Student: The target is RNA 2',3'-cyclic phosphodiesterase from Polyangiaceae: MRVFVAVEPGADQLRKINSFVEKLTPKAPSAKWVDPAGLHVSLAFLGDIAEERLPLVIAAAESASALHRPLTLRLGKGGVFGAGRRPRVLWLEVTGDVDELGAVRRDLEQALAMSTGYVPEMERFEPHLTLARSRDPRGDTALETCAQMLADEDFGEVRVAELVVYQSELTPKGARYTVMARAPLTALLQV

The starting nanobody, numbered sequentially along its chain, is: QVQLVESGGGLVQPGGSLRLSCAASGSSIDDMKMGWYRQAPGEQRESVASMSFFGRLYYADSVKGRFTISRDNAKNTVALQMNSLKPEDTAVYYCHAREADNFGPMSYWGQGTQVTVSS

Computed backbone of the complex, before any changes:
């Protein structure tokens, strides 16, 4: 089973983002768009694991989340990854308590490494929320147009009170995400 | 589908230099996080150097100042310049690419190239 750990935007932010994305999809008709219900900010991707190991992932997420208090992010302007004017990924900028989210990620990665052999990533945490990907491996210039339309957008604050353990299933329509567990950020509640 | 092929490994004396190259095919790597990992016999795989989605460079403390990661977009390759090599750098070195999104396989590994530092 394919497994990753992430945080979710709130219902209000999802509605605002989805309303705006409806204006974008006609501008990039060939792009693959993330299902609105599947929008997330990834912390760790484990890839394919044996189903029997899922409880170890959940326990690692709970161990990390218990060390941290709830935090606040902000979802902002659009950006792209990829070469020149043919980008391959369209995303929203994540700001706010990013250093605190990075600390959560580091503790999560250490817990996963201890229990699952996960290899922590060495780079500083640079979060983003993916909206769309180019179908063409050489990129899609329409994604740059979408990023420009998002350049001054601000989708507001997101309260992060839990980590989410997801299963990802690839279907002909794209990735389908199933919540396997929710791990609350409870540090203040454990005093 | 992205395929990664490492080259440039070999036997070198302590204090010597090697340049590893990772050739990517099937897609451009300029929107990916690129990294080099290594694994010595009986050890866990460890990250050595990486280039983030935003192009920032990171190094393990054990190689900082001696190793340099670089990317050549025209050749669709990533390189690891390894200077002042030590016996503890002996390992199989792996190229790794990670996609910025969850749509596909999300990461790719090369098959590895052996680096041996021995007198």
């Amino acid at each position: 089973m394919r497994v990753f750990v992430a945080v979710e935007p709130g219902a209000d932010q999802l509605r605002k983002i989805n309303s705006f994305v409806e204006k974008l999809t006609p501008k990039a008709p060939s792009a693959k768009w993330v299902d609105p219900a599947g929008l997330h900010v990834s912390l760790a991707f484990l890839g394919d694991i044996a189903e029997e190991r899922l409880p170890l992932v959940i326990a690692a997420a709970e161990s990390a989340s218990a060390l941290h208090r709830p935090l606040t992010l902000r979802l902002g302007k659009g950006g792209v990854f990829g070469a020149g004017r043919r980008p391959r990924v369209l995303w929203l900028e994540v700001t706010g308590d990013v250093d605190e989210l990075g600390a959560v990620r580091r503790d999560l990665e250490q817990a996963l490494a201890m229990s699952t052999g996960y290899v922590p990533e060495m780079e500083r945490f640079e979060p983003h929320l993916t909206l769309a990907r180019s179908r063409d491996p050489r990129g899609d210039t329409a994604l740059e147009t979408c990023a420009q339309m998002l350049a001054d957008e601000d989708f507001g604050e997101v309260r992060v009170a839990e980590l989410v353990v997801y299963q990802s299933e690839l279907t002909p329509k794209g990735a389908r995400y199933t919540v396997m567990a929710r791990a609350p950020l409870t540090a203040l509640l454990q005093v | 589908q992205v395929q990664l092929v490492e080259s440039g490994g070999g036997l070198v004396q302590p204090g010597g230099s090697l340049r590893l190259s990772c050739a990517a095919s099937g897609s451009s790597i300029d929107d990916m996080k690129m990294g080099w990992y290594r694994q010595a016999p009986g050890e866990q795989r460890e990250s050595v150097a990486s280039m983030s989605f935003f192009g920032r460079l990171y190094y393990a403390d054990s190689v900082k100042g001696r190793f340099t990661i670089s990317r050549d977009n025209a050749k669709n390759t990533v390189a690891l310049q390894m200077n002042s090599l030590k016996p503890e750098d002996t390992a199989v070195y792996y190229c790794h690419a990670r996609e910025a999104d969850n749509f596909g396989p999300m990461s790719y590994w090369g098959q590895g190239t052996q680096v041996t530092v021995s007198s």

Tutor: All structures here are computed, so every effect on binding is a prediction rather than a measurement.

Student: With the starting design as the reference, what does D30N/N102F do?

Tutor: It is predicted to impair binding. In the reference, the binder's Asp30 in CDR1 lies against target Gly82 and Ala83, and Asn102 in CDR3 hydrogen-bonds to target His40. The mutations remove a charge and add a bulky ring, but the mutant has no reliable pose to show which matters.

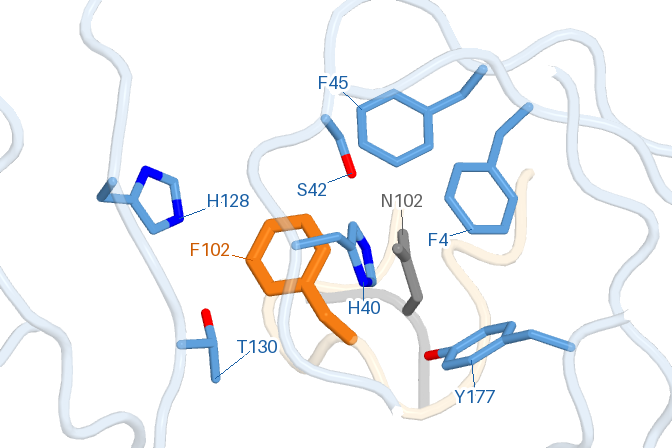
N102F near target His40 and Tyr177, with the old side chain gray, the new one orange and target residues blue. Dashes in these pictures mark polar contacts in a single prediction; the text follows the consensus of the predictions, so the two can differ.

Student: What about D101I/F103L, both in CDR3?

Tutor: Predicted binding diminishes sharply. Asp101 only grazes target Thr130, whereas Phe103 nestles among target Lys32, Trp33, Val34, Ala132 and Arg133. Leucine may fill that space poorly, though the mutant's placement is uncertain and Ile101 could also be responsible.

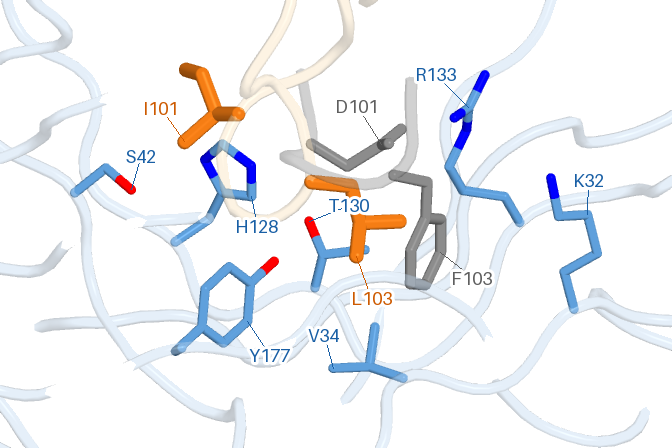
F103L and D101I with target Lys32, Val34, Thr130 and Arg133.

Student: And D30K/D31Q in CDR1?

Tutor: That is predicted to impair binding severely. The binder's Asp31 forms salt bridges with target Arg88 and Arg133. No dependable pose emerges, but replacing two acids with a lysine and a neutral amide plausibly suits this positive patch badly.

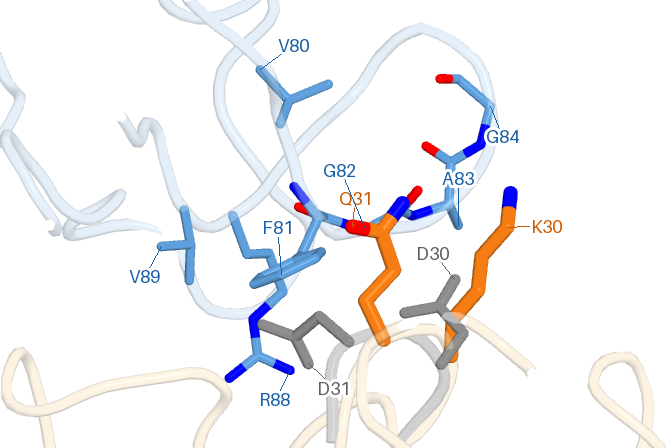
D31Q and D30K, laid onto the reference pose, near target Phe81, Ala83 and Arg88.

Student: How does S50M/N102S fare?

Tutor: It is predicted to diminish binding. In CDR2, Met50 lies against target Met122 and Glu123 but cannot make serine's hydrogen bond to Glu123. Ser102 gives up target His40 and bonds to target Tyr177 through its backbone. The binder's Ser52 also loses its bond to target Glu126, so the cost may be shared.

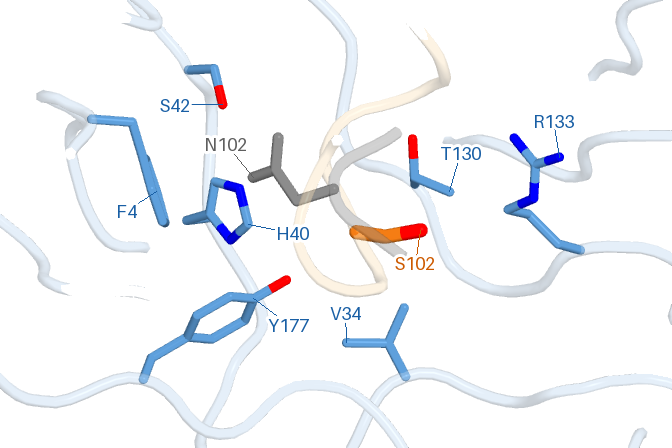
N102S near target His40 and Tyr177.

Student: What happens with D101S/P105E in CDR3?

Tutor: A large boost in binding is predicted, and this mutant becomes the reference. Pro105 hardly reached target Phe45. Glu105 rests against the target's Phe4, His40 and Phe45 and hydrogen-bonds to its His40, Ser42 and Tyr177. The backbones of binder Ser101 and Gly104 gain bonds to target Thr130 and Ser168, respectively. Glutamate seems to supply the reach and acceptor oxygens this site can use, although the two mutations arrive together.

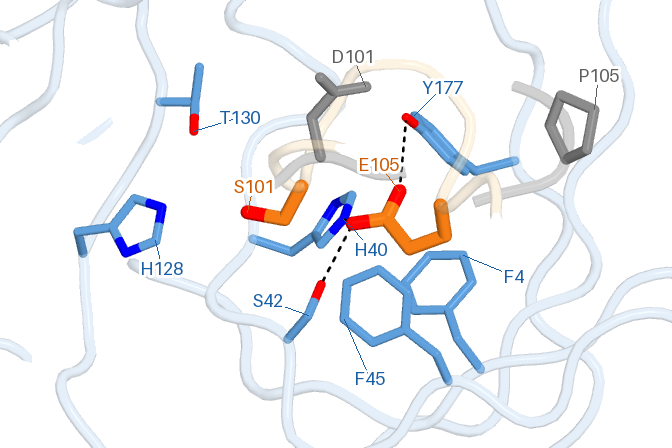
P105E and D101S, with the old binder laid onto the new pose, near target His40, Ser42, Thr130 and Tyr177.

Student: From there, what does F54L/F103Y do?

Tutor: It is predicted to impair binding greatly, leaving no trustworthy pose. In the reference, CDR2's Phe54 sits against target Phe81, Trp91 and Glu126. Leucine offers less surface to those rings, while tyrosine's hydroxyl may crowd the site around binder position 103. Either could explain it.

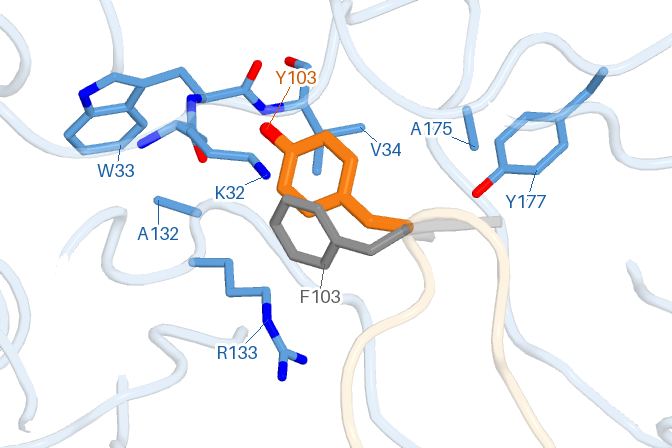
F103Y among target Lys32, Trp33, Val34 and Arg133.

Student: And R56L/G104D?

Tutor: Again, predicted binding diminishes steeply, and the pose is unresolved. CDR2's Arg56 only brushes target Glu126, but Gly104's backbone bonds to target Arg2, Ser168 and Tyr177. Such a close approach may leave little room for a side chain.

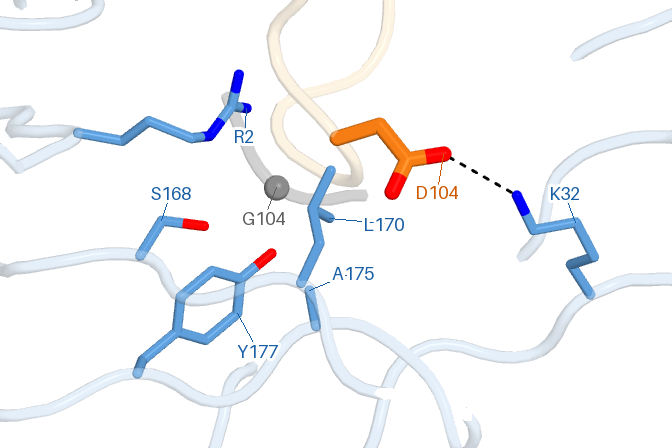
G104D near target Arg2, Ser168 and Tyr177.

Student: What comes of D31A/N102D?

Tutor: Binding is predicted to be heavily impaired. Ala31 still touches target Arg88, but its salt bridge is gone, as is binder Asp30's to the same arginine. Asp102 pairs with target Arg133, abandoning asparagine's bonds to target His40 and Tyr177. The new charge pair apparently cannot offset the losses.

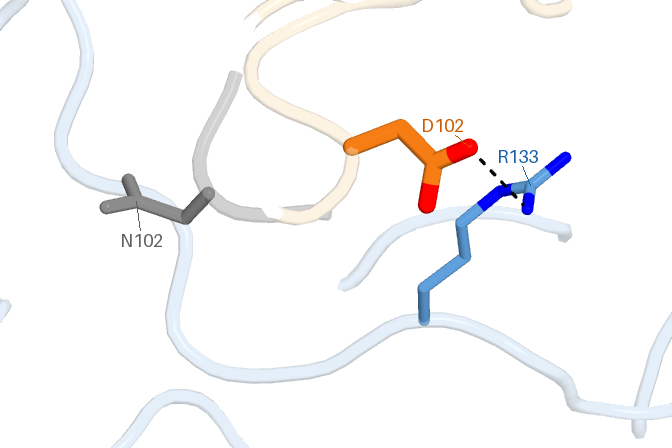
N102D and target Arg133, with the old binder laid onto the new pose.

Student: How about R56K/G104M?

Tutor: This is predicted to diminish binding greatly. Lys56 sits near the like charge of target Arg124. Met104 touches target Leu170 but forfeits all of glycine's backbone bonds. That fits a need for glycine, though both mutants at 104 also change Arg56.

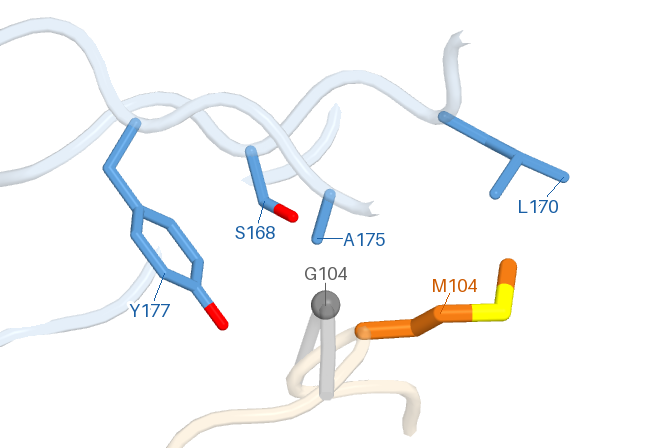
G104M near target Ser168, Leu170 and Tyr177.

Student: What does S52G/E99P give?

Tutor: The prediction is strongly impaired binding. Position 52 in CDR2 has only marginal contact before and after. In CDR3, Pro99 loses glutamate's salt bridge to target Arg133, and Gly104 loses its bond to target Arg2. Proline may both remove a useful charge and reshape the loop.

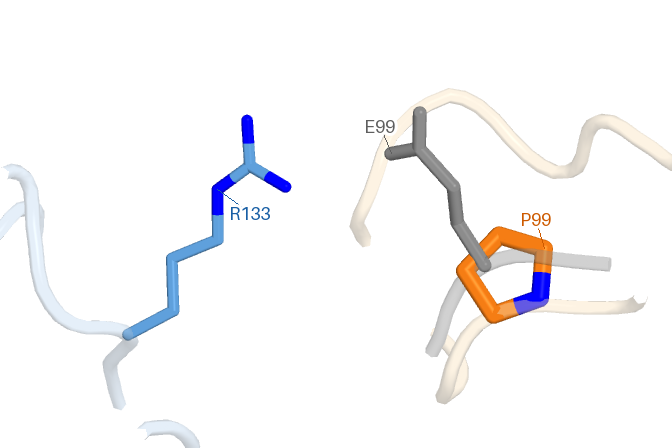
E99P with target Arg133.

Student: And R56N/S101T?

Tutor: It is predicted to diminish binding substantially. Asn56 gains a hydrogen bond to target Glu126, but Thr101 loses serine's backbone bond to target Thr130, and binder Gly104 lets go of target Ser168. Threonine's branch may disturb the way CDR3 sits.

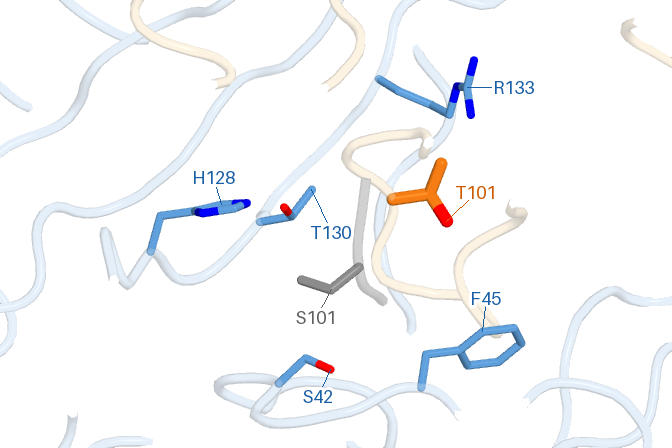
S101T near target Ser42, Thr130 and Arg133.

Student: What about M34V/F53W?

Tutor: Predicted binding is greatly impaired. The binder's position 34 in CDR1 makes no consistent target contact with either side chain. CDR2's Trp53 keeps target Phe81 and adds His128, while binder Glu105 stops leaning on target His40. These contacts don't explain so large a drop.

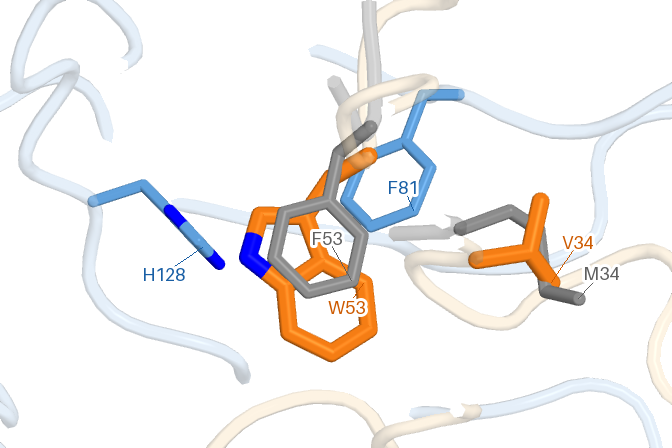
F53W and M34V with target Phe81 and His128.

Student: How does D31F/E105Q turn out?

Tutor: It is predicted to diminish binding sharply. Phe31 lies against target Arg88 without a salt bridge. Gln105 keeps the hydrogen bond to target His40 but loses those to Ser42 and Tyr177. Glutamine matches glutamate in size, so charge or acceptor pattern may matter, though losing Asp31 clouds the comparison.

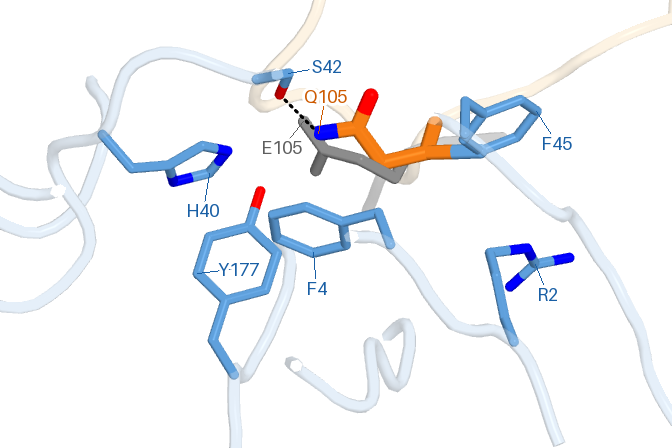
E105Q near target His40, Ser42 and Tyr177.

Student: And S50D/E105A?

Tutor: Binding is predicted to be severely impaired, and the nanobody adopts a different pose. Asp50 pairs with target Arg124, replacing serine's bond to Glu123, and Ala105 has no lasting contact. Losing glutamate's network may release an anchor, and an acid beside target Glu123 could also encourage the shift.

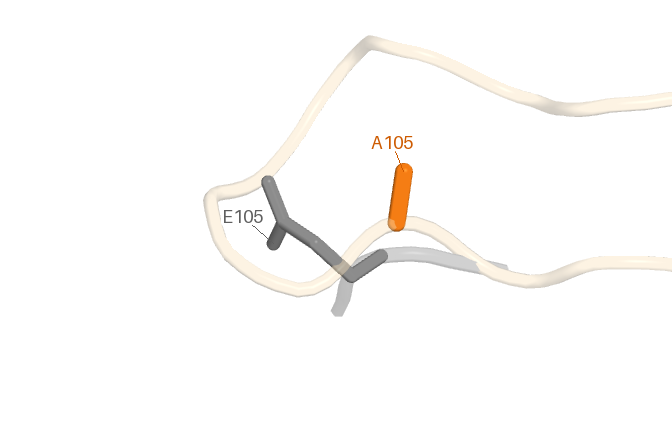
E105A, with the old binder laid onto the new pose and no target residue close enough to draw.

Student: What does Y58M/S101V do?

Tutor: It is predicted to diminish binding greatly, with no credible pose. In the reference, Tyr58 covers target Met122, Glu123 and Arg124 and bonds to Arg124's backbone, which methionine's side chain cannot do. Valine also joins isoleucine and threonine as branched residues at binder position 101 in poorer mutants, suggesting limited room.

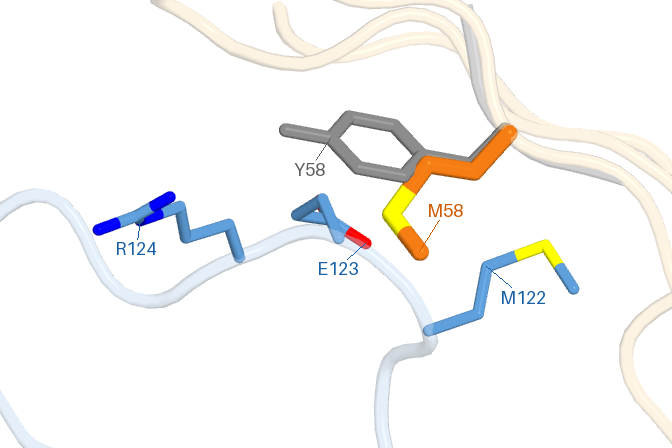
Y58M, laid onto the reference pose, beside target Met122, Glu123 and Arg124.

Student: What about A100P/N102G in CDR3?

Tutor: This is predicted to improve binding, and it becomes the reference. Ala100 touched target Val89, and Pro100 adds Phe81 and Arg133. Gly102 gives up asparagine's contacts with target His40 and Thr130 but retains the backbone bond to Tyr177. Proline may brace the loop while glycine eases its turn, though neither is tried alone. The bonds to His40 from position 102 appear dispensable here.

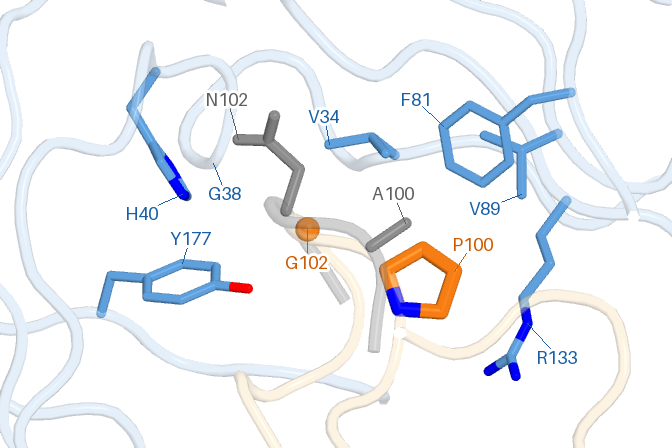
N102G and A100P near target His40, Phe81, Val89 and Arg133.

Student: How does Y58L/R98V compare?

Tutor: Predicted binding is essentially unchanged, so the reference stays. Leu58 still touches target Met122 and Arg124. In CDR3, Val98 keeps target Phe45 but loses arginine's salt bridge to target Glu121. Binder Ser50's bond to target Glu123 also disappears. Neither the ring nor these polar links seems essential in this setting.

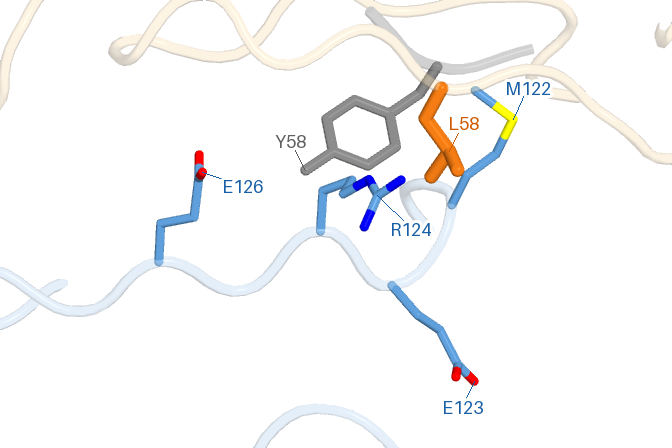
Y58L beside target Met122, Glu123 and Arg124.

Student: And D30E/S52F?

Tutor: That pair is predicted to impair binding. Glu30 still touches target Arg88 but loses aspartate's salt bridge and the backbone bond to target Ala83. Phe52 finds no stable contact. The shorter acid may simply fit better, though the added bulk at 52 could contribute.

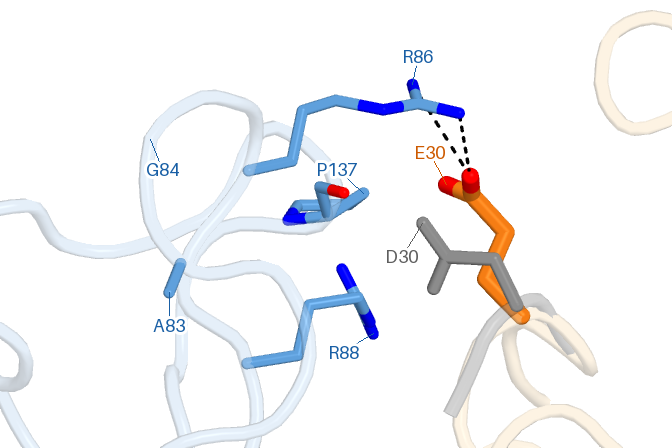
D30E near target Ala83, Arg88 and Pro137.

Student: Which design is best overall?

Tutor: The one carrying A100P/D101S/N102G/P105E, which is predicted to improve binding greatly over the start and has a confidently modeled interface: QVQLVESGGGLVQPGGSLRLSCAASGSSIDDMKMGWYRQAPGEQRESVASMSFFGRLYYADSVKGRFTISRDNAKNTVALQMNSLKPEDTAVYYCHAREPSGFGEMSYWGQGTQVTVSS

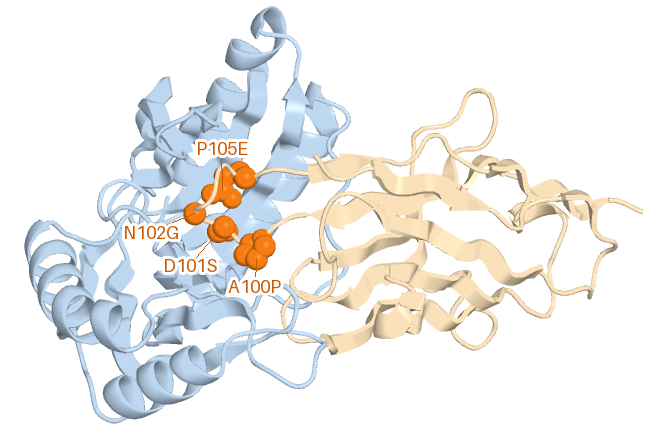
The final complex, with the target pale blue, the binder pale orange and the side chains that differ from the start as orange spheres.

Student: So what does this target want from a binder?

Tutor: The predictions favor a closely fitted CDR3. Glu105 lies against target Phe4 and Phe45 and bonds to His40 and Tyr177, while Gly104 brings its backbone up to target Arg2, Ser168 and Tyr177. Phe103 fills the site beside target Trp33 and Val34, Pro100 rests on target Phe81 and Val89, and small Ser101 and Gly102 complete the loop.

They also favor acids at binder positions 30, 31 and 99, facing target Arg88 and Arg133, with aspartate preferred at 30. The binder's Phe53 and Phe54 cover the aromatic patch around target Phe81, and Lys33 pairs with target Glu121 and Glu123. Binder positions 58 and 98 look more tolerant.

The changes to avoid appear to be neutralizing those acids or Glu105, branching at 101, adding a side chain at 104, and replacing the phenylalanines. Since every mutant carries two mutations, each single-position preference remains an inference.